# A nanobody against a DUF306 domain-containing protein from Nonlabens

Target sequence: MKTFVSIFLVGFLLISLNSCDETRQVLNTGSRVELNGSYNVTQLNGTTVNNNQTINFNGLGKTVSGNAGCNTYNASFTIETYQLTIGDVALTRKSCPDMKAENDFLAALDKVTSYQKTDGTLNLLDANNNIVIKAAAAN

Starting nanobody, numbered sequentially along the chain: QVQLVETGGGLVQPGGSLRLSCTASGFTGKLNLTTWYRQAPGKQRELVAVINSSESYINYTDSVRGRFTISRDNTKNMVYLQMNSLKPEDTAVYYCNVPSSNSWGQGTQVTVSS

Co-folded model of the target and the binder:
Amino acid sequence: MKTFVSIFLVGFLLISLNSCDETRQVLNTGSRVELNGSYNVTQLNGTTVNNNQTINFNGLGKTVSGNAGCNTYNASFTIETYQLTIGDVALTRKSCPDMKAENDFLAALDKVTSYQKTDGTLNLLDANNNIVIKAAAAN
Amino acid sequence: QVQLVETGGGLVQPGGSLRLSCTASGFTGKLNLTTWYRQAPGKQRELVAVINSSESYINYTDSVRGRFTISRDNTKNMVYLQMNSLKPEDTAVYYCNVPSSNSWGQGTQVTVSS
């Protein structure tokens, strides 16, 4: 009777150790999903775009910047538990012939509340988990 | 739930002025970006003006530049569109939009006719 219980306890301890390591790896992987790097915008609200729009995250400085289509922009950002908050966006003040592309990008950016990052693709999501911006990592 | 309420539309003669207002109901949060759109009968909704919360970015579509002025009062959670020198071509339903709340109002009718 005690030998069977001892085997079960040892097996349970090994499973617990492995679960802690896997949980630690998952938590560390989740904690390491930080926003840093340069991205080229490929979709806005599910529509493919080619407007030369970029998103550059500085994960240490907590800033996001890029080209909105005509003007360059910058803002602060914060991340808490995979929720992304983008602060007020400051832009240059160029007059542009077609401000629709820039406004569509800025409007999408203003909806962002979270993100997903997979294999060189960055998805920025709204509060309903719709992808409002899809972007590819820049080389 | 956030509701956006547009007010200030009406019937006005060419050359007249109107001031549109956009207020948030049930939301006291920060307005990061607010955009005015308009939709004339049989046309696509078009962008008119945009403002950010700090007023560091303000832009207009070319057809209204110099005639319309967007402004805001953050203490009242209000965004305004002052529309001067109105033309029949400005006749439309005007909507405000706050993308961060994914919210649109019902719109306010502006009719410019003699």

All the structures and effects described here are computed predictions, and none has been checked by experiment.

## Around the target's Asp88 and Leu106

What would you expect from Ser53→Arg and Tyr57→Leu, both in the binder's CDR2?

Prediction: Expect much weaker binding. Ser53 hydrogen-bonds to the target's Asp88, while Tyr57 rests against the target's Leu91 and Leu106 and hydrogen-bonds to its Glu102. Leucine lacks the ring and hydroxyl, and arginine may be too large despite its complementary charge. No reliable complex emerges, so the two effects cannot be separated.

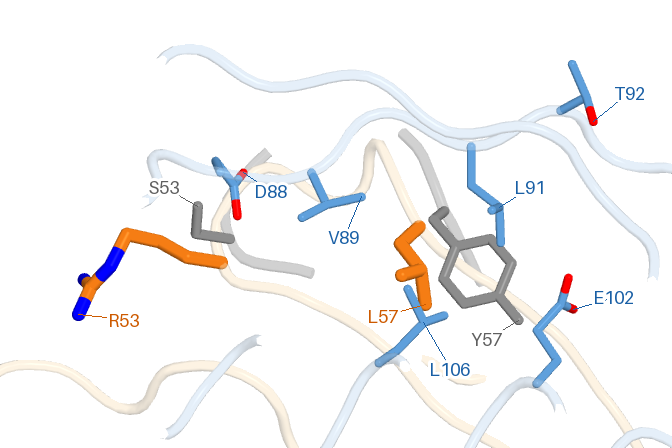
Ser53→Arg and Tyr57→Leu near the target's Asp88, Leu91, Glu102 and Leu106, with old side chains gray, new ones orange and target residues blue. In every panel, a dashed line is a polar contact in that particular model; a bond that most other predictions lack is treated as absent in the text.

Would Asn32→Tyr and Leu33→Ile, in CDR1, disrupt binding?

Prediction: Yes, severely. Asn32 only grazes the target's Ile86, Asp88 and Asp110. Leu33 lies against the target's Leu106 and Asp110, and its backbone hydrogen-bonds to the latter. A bulky ring or a branch nearer the backbone could spoil this fit, but the variant's placement is too uncertain to tell.

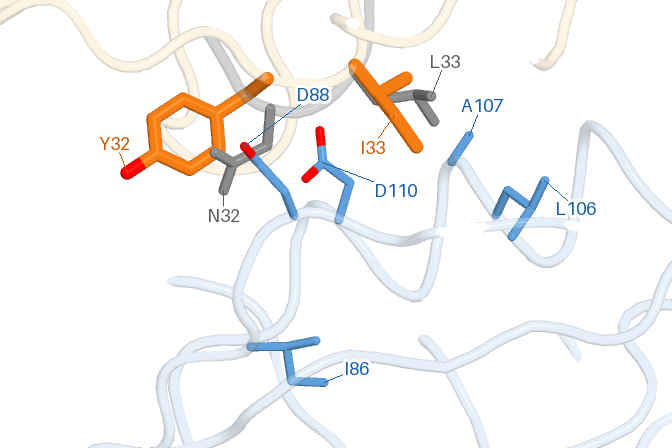
Asn32→Tyr and Leu33→Ile near the target's Ile86, Asp88, Leu106 and Asp110.

## Along the target's helices

Where do Asn59→Tyr in CDR2 and Asn102→Gln in CDR3 belong: stronger binder, weaker binder or no change?

Prediction: A much weaker binder. Asn59 sits against the target's Met99, whereas the binder's Asn102 just brushes the target's Lys111. Both replacements are larger, so crowding is possible, though there is no dependable structure to show it.

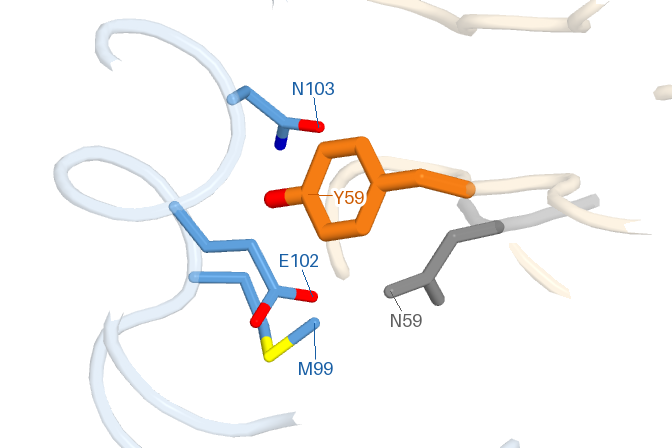
Asn59→Tyr near the target's Met99, Glu102 and Asn103.

With Ser100→Ala in CDR3, is binding tightened or loosened?

Prediction: Loosened, by the look of it. Ser100 lies against the target's Asp110, and the alanine variant finds no clear binding position. Only a hydroxyl is removed, which suggests that a small polar group suits the edge of this carboxylate.

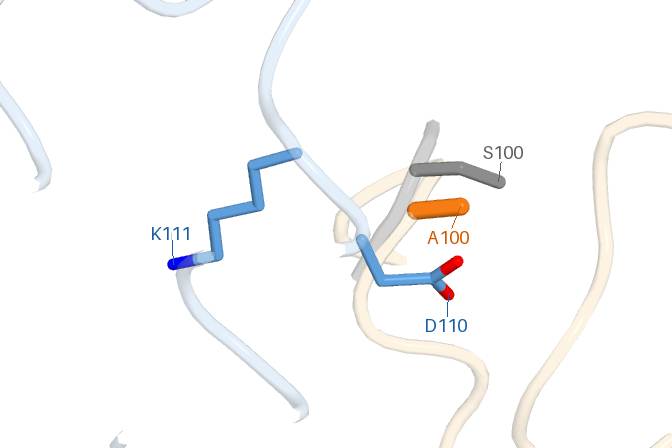
Ser100→Ala near the target's Asp110 and Lys111.

What would you expect from Tyr57→Phe alone?

Prediction: Expect far weaker binding. Phenylalanine keeps a ring that could cover the target's Leu91 and Leu106, but it has no hydroxyl to offer Glu102. The complex becomes uncertain, hinting that this hydrogen bond helps to position the binder.

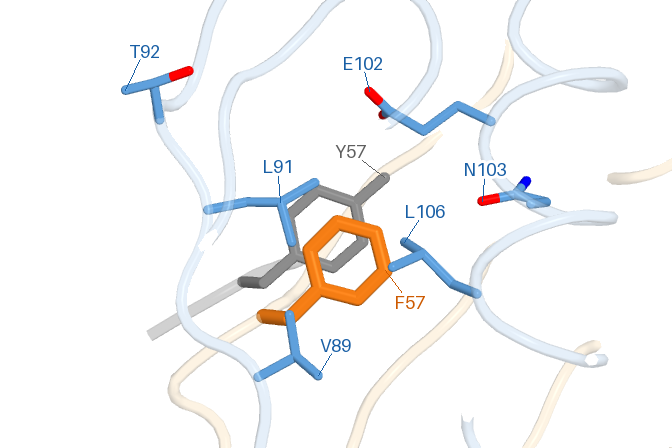
Tyr57→Phe near the target's Leu91, Glu102 and Leu106.

Would Pro99→Asp in CDR3 disrupt binding?

Prediction: Yes, badly. Pro99 nestles against the target's Ala107 and Lys111, and the aspartate variant has no trustworthy placement. Aspartate might pair with the lysine, but it gives up a rigid, nonpolar ring and brings negative charge near the target's Asp110. The starting nanobody remains the best design so far.

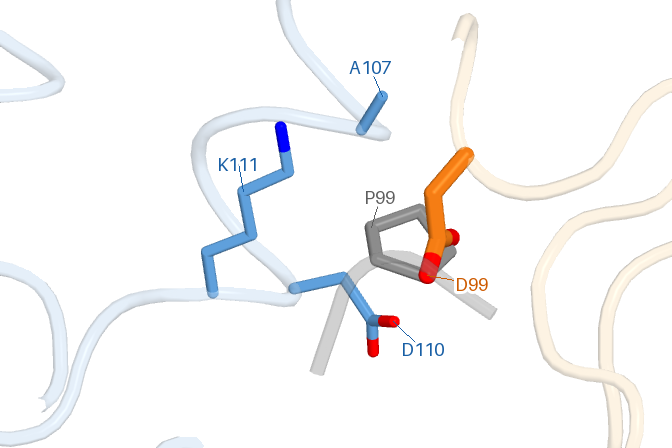
Pro99→Asp near the target's Ala107, Asp110 and Lys111.

## The target's Asp88 loop

Do Asn32→Arg in CDR1 and Ser54→Gln in CDR2 make a stronger binder, a weaker one or no difference?

Prediction: A stronger binder. Where Asn32 hardly reached the target, Arg32 forms salt bridges with Asp88 and Asp110 and hydrogen-bonds to the backbone of Ile86 and Gly87. Its long, positively charged side chain suits this acidic patch. Gln54 trades serine's hydrogen bonds to the target's Asp88 for packing against Asp88 and Ala90, while the binder's Leu33 shifts its packing from Asp110 to Ala107.

The arginine's bonds are a tempting explanation, but neither replacement is tried alone. Both are carried forward.

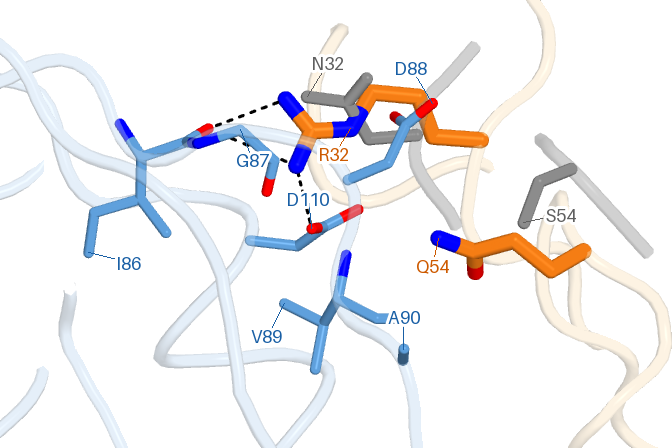
Asn32→Arg and Ser54→Gln near the target's Ile86, Gly87, Asp88, Ala90 and Asp110.

With Ser53→Ala and Ile58→Thr added to CDR2, is binding tightened or loosened?

Prediction: Tightened, it appears. In the best design so far, Ser53 has only a faint contact with the target's Asp88, so its hydroxyl may be dispensable. Ala53 settles against that residue, and the binder's Gln54 gains a hydrogen bond to its backbone. Neither Ile58 nor Thr58 touches the target steadily at this stage.

The binder's Leu33 and Tyr57 lose their packing against Ala107 and Glu102, respectively. The credit cannot be divided, and both replacements are kept.

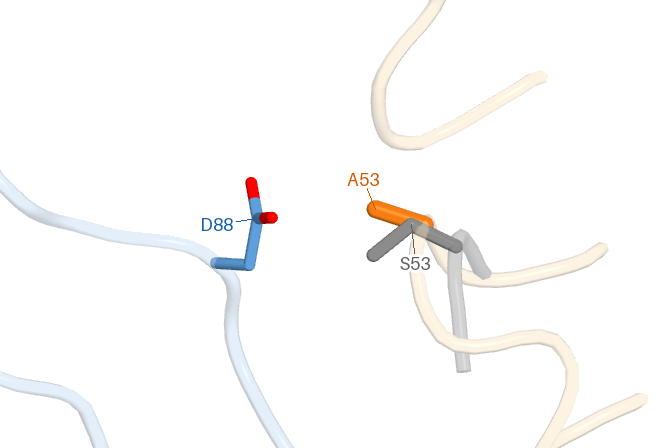
Ser53→Ala beside the target's Asp88.

## The helical face near the target's Asp110

What would you expect from Pro99→Asn in CDR3?

Prediction: Expect much weaker binding. Asn99 leaves proline's place against the target's Ala107 and Lys111 and merely skims Asp110. The binder's Ser100 takes over that packing and gains a hydrogen bond to Asp110, but Arg32 loses its bonds to Ile86, Gly87 and Asp88. Since neutral asparagine also fares poorly, charge alone probably does not explain the aspartate result. Proline's shape may hold the wider interface in register.

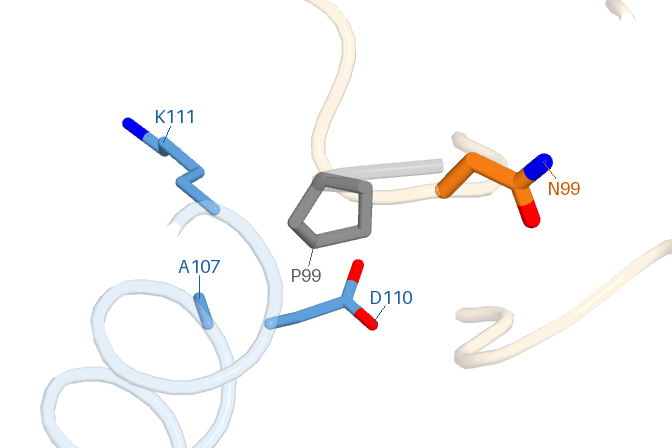
Pro99→Asn near the target's Ala107, Asp110 and Lys111.

Would Leu33→Trp in CDR1 and Asn59→Lys in CDR2 disrupt binding?

Prediction: Yes, heavily. Leu33 fits against the target's Leu106, and Asn59 against its Met99. Tryptophan adds considerable bulk, and lysine brings a charge to a nonpolar neighbor. Either could be responsible, and the modelled complex is too doubtful to say which.

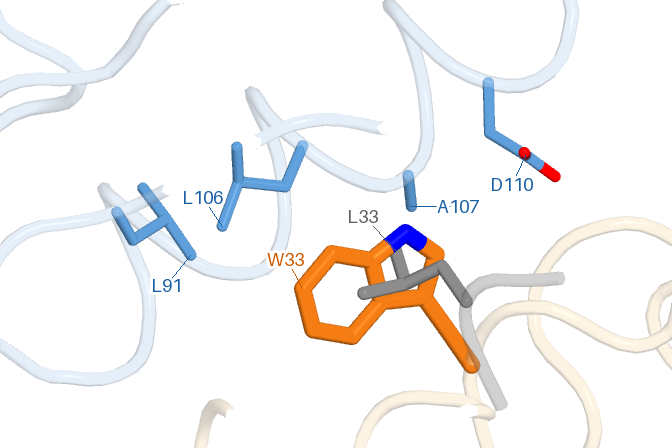
Leu33→Trp near the target's Leu91, Leu106, Ala107 and Asp110.

Which bin takes Ser56→Asn in CDR2 with Ser100→Asp in CDR3: stronger, weaker or unchanged?

Prediction: Weaker, by a wide margin. In the best design so far, the backbone of Ser56 hydrogen-bonds to the target's Arg93, and that of Ser100 to its Asp110. The variant has no settled position on the target. Repulsion between the new aspartate and Asp110 is plausible, though Asn56 may contribute.

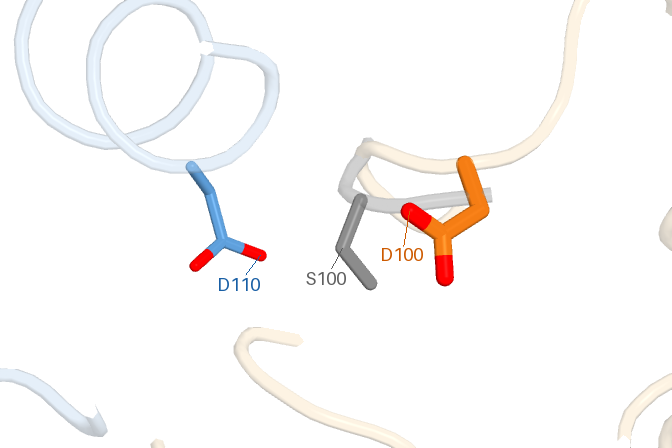
Ser100→Asp beside the target's Asp110, with the variant overlaid on the earlier design's pose.

## CDR2 and its neighbors

With Lys30→Ser in CDR1, is binding tightened or loosened?

Prediction: Seemingly neither. Lys30 forms a salt bridge with the target's Asp88, whereas serine makes no lasting contact. The bridge may add little because the binder's Arg32 already pairs with that carboxylate. Lys30 stays.

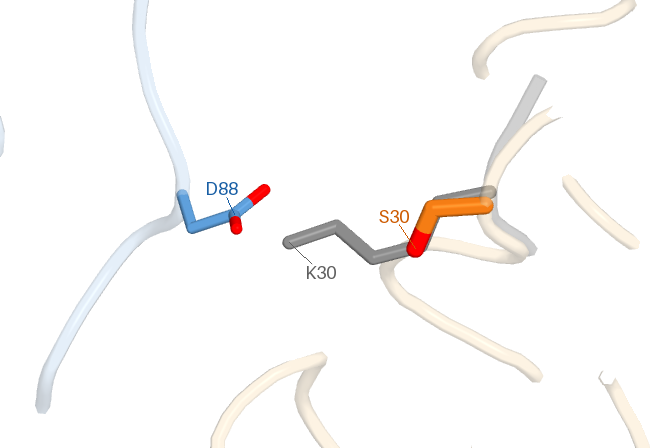
Lys30→Ser near the target's Asp88.

What would you expect from Tyr57→Phe, now made in the best design so far?

Prediction: Expect far weaker binding again. This time the contacts can be read: Phe57 still lies against the target's Leu91 and Leu106, but the hydrogen bond to Glu102 is gone. The same result in two backgrounds strongly suggests that the hydroxyl matters as well as the ring.

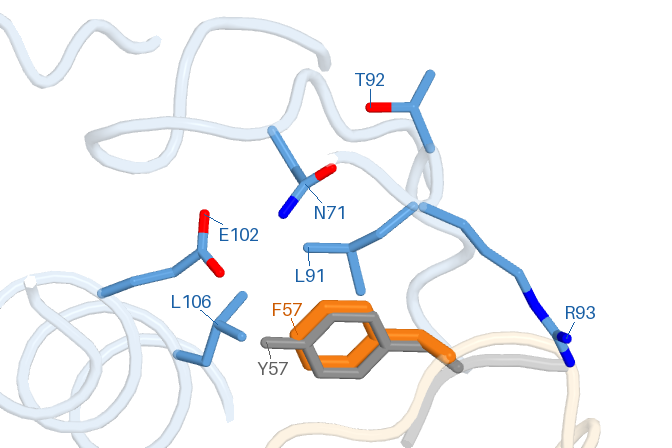
Tyr57→Phe among the target's Leu91, Arg93, Glu102 and Leu106.

Would Asn52→Phe in CDR2 and Pro99→Tyr in CDR3 disrupt binding?

Prediction: Yes, drastically. Asn52 hydrogen-bonds to the backbone of the target's Val89, which a phenylalanine side chain cannot do. Tyrosine replaces the compact proline against the target's Ala107 and Lys111. Both rings may be too large, but no convincing complex forms to distinguish their effects.

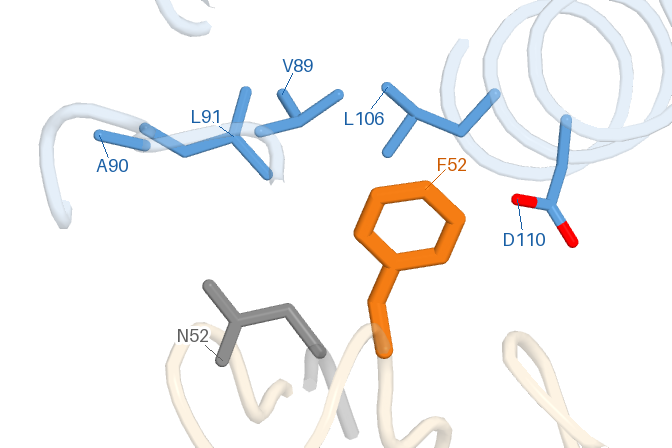
Asn52→Phe near the target's Val89, Ala90 and Leu91.

How would you sort Glu55→Gly in CDR2: stronger binder, weaker binder or no change?

Prediction: A stronger binder. Neither residue touches the target consistently, and the binder's Gln54 even loses its hydrogen bond to the backbone of Asp88, so the contacts do not explain the gain. Glycine might ease the turn of the loop, or removing a negative charge might help near an acidic surface. Gly55 is carried forward.

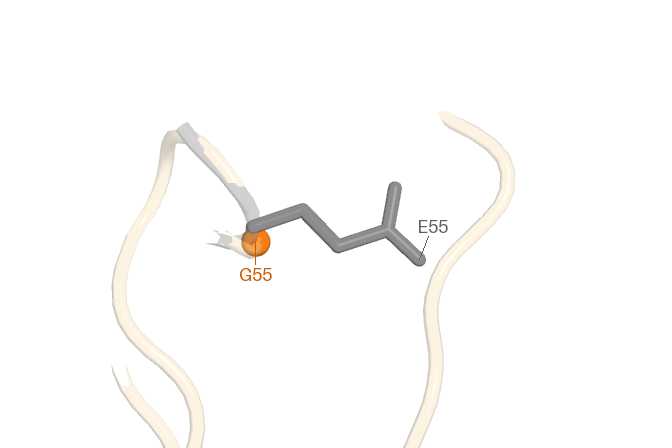
Glu55→Gly, with no target residue close enough to be drawn.

With Arg32→His in CDR1 and Ala53→Trp in CDR2, is binding tightened or loosened?

Prediction: Greatly loosened, by the look of it. Histidine is shorter than arginine and mostly neutral, so it is unlikely to bridge the target's Asp88 and Asp110 while reaching the backbone of Ile86 and Gly87. Tryptophan puts a large ring where alanine fits against Asp88. With no credible placement for the variant, either or both could be to blame.

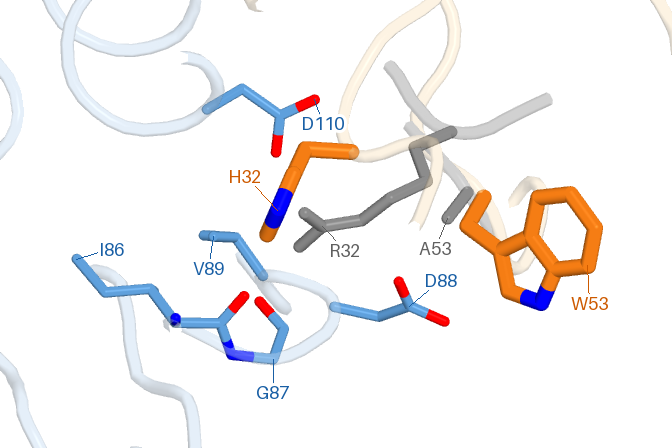
Arg32→His and Ala53→Trp near the target's Ile86, Gly87, Asp88 and Asp110, with the variant overlaid on the earlier design's pose.

What would you expect from Asn52→Met in CDR2?

Prediction: Expect much weaker binding. Methionine gains contact with the target's Leu91 but gives up the hydrogen bond to the backbone of Val89. The binder's Arg32 and Ala53 also lose their hold on Asp88. The small amide seems to anchor this region in a way that nonpolar packing cannot.

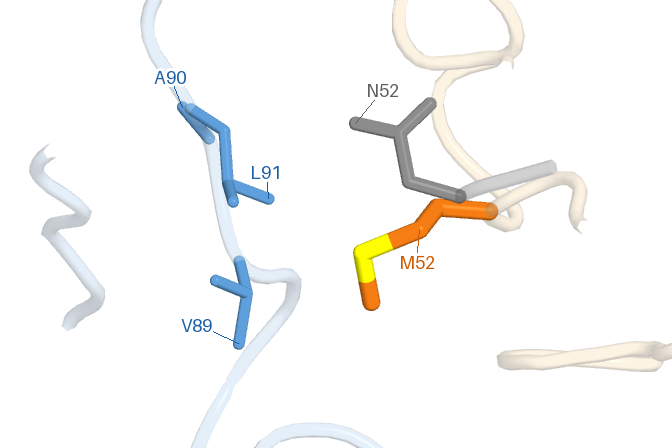
Asn52→Met near the target's Val89, Ala90 and Leu91.

## The whole interface

The best design overall carries Asn32→Arg, Ser53→Ala, Ser54→Gln, Glu55→Gly and Ile58→Thr. It is predicted to bind far better than the starting nanobody, with a confidently modelled interface.

Final sequence: QVQLVETGGGLVQPGGSLRLSCTASGFTGKLRLTTWYRQAPGKQRELVAVINAQGSYTNYTDSVRGRFTISRDNTKNMVYLQMNSLKPEDTAVYYCNVPSSNSWGQGTQVTVSS

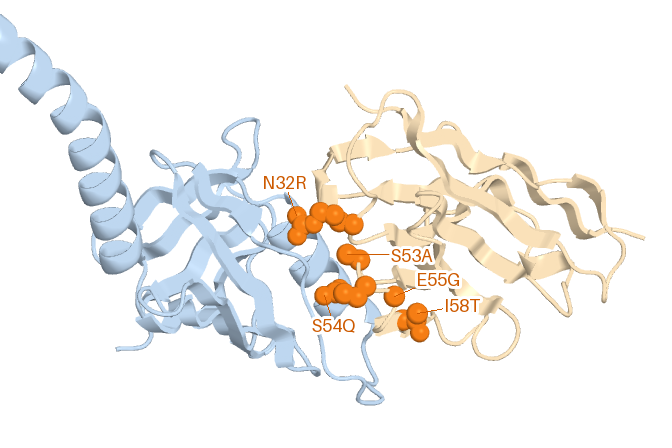
The final complex, with the target pale blue, the binder pale orange and the side chains that differ from the start as orange spheres.

At the target's Asp88 loop, the predictions favor a long, positive arginine at binder position 32, spanning Asp88 and Asp110, and a small amide at 52 that bonds to the backbone of Val89. Ala53 and Gln54 lie against Asp88, followed by glycine at 55. Thr58 hydrogen-bonds to the target's Arg93 in the final model. The support for Arg32, Ala53, Gln54 and Thr58 comes from paired replacements.

Along the helices, they favor tyrosine at binder position 57, with its ring on Leu91 and Leu106 and its hydroxyl on Glu102. They also favor proline at 99 against Ala107 and Lys111, serine at 100 beside Asp110, and leucine at 33 against Leu106. The binder's Leu47, Val50 and Asn59 cover the target's Met99, and its Tyr37 hydrogen-bonds to Asn103, although positions 37, 47 and 50 are never varied.

The predictions argue most clearly against removing the hydroxyl from Tyr57 or Ser100, replacing Pro99, or making position 52 nonpolar. Less certainly, because those replacements come in pairs, they discourage bulky side chains at 33, 53 and 59, aromatic rings at 32, and negative charge at 100.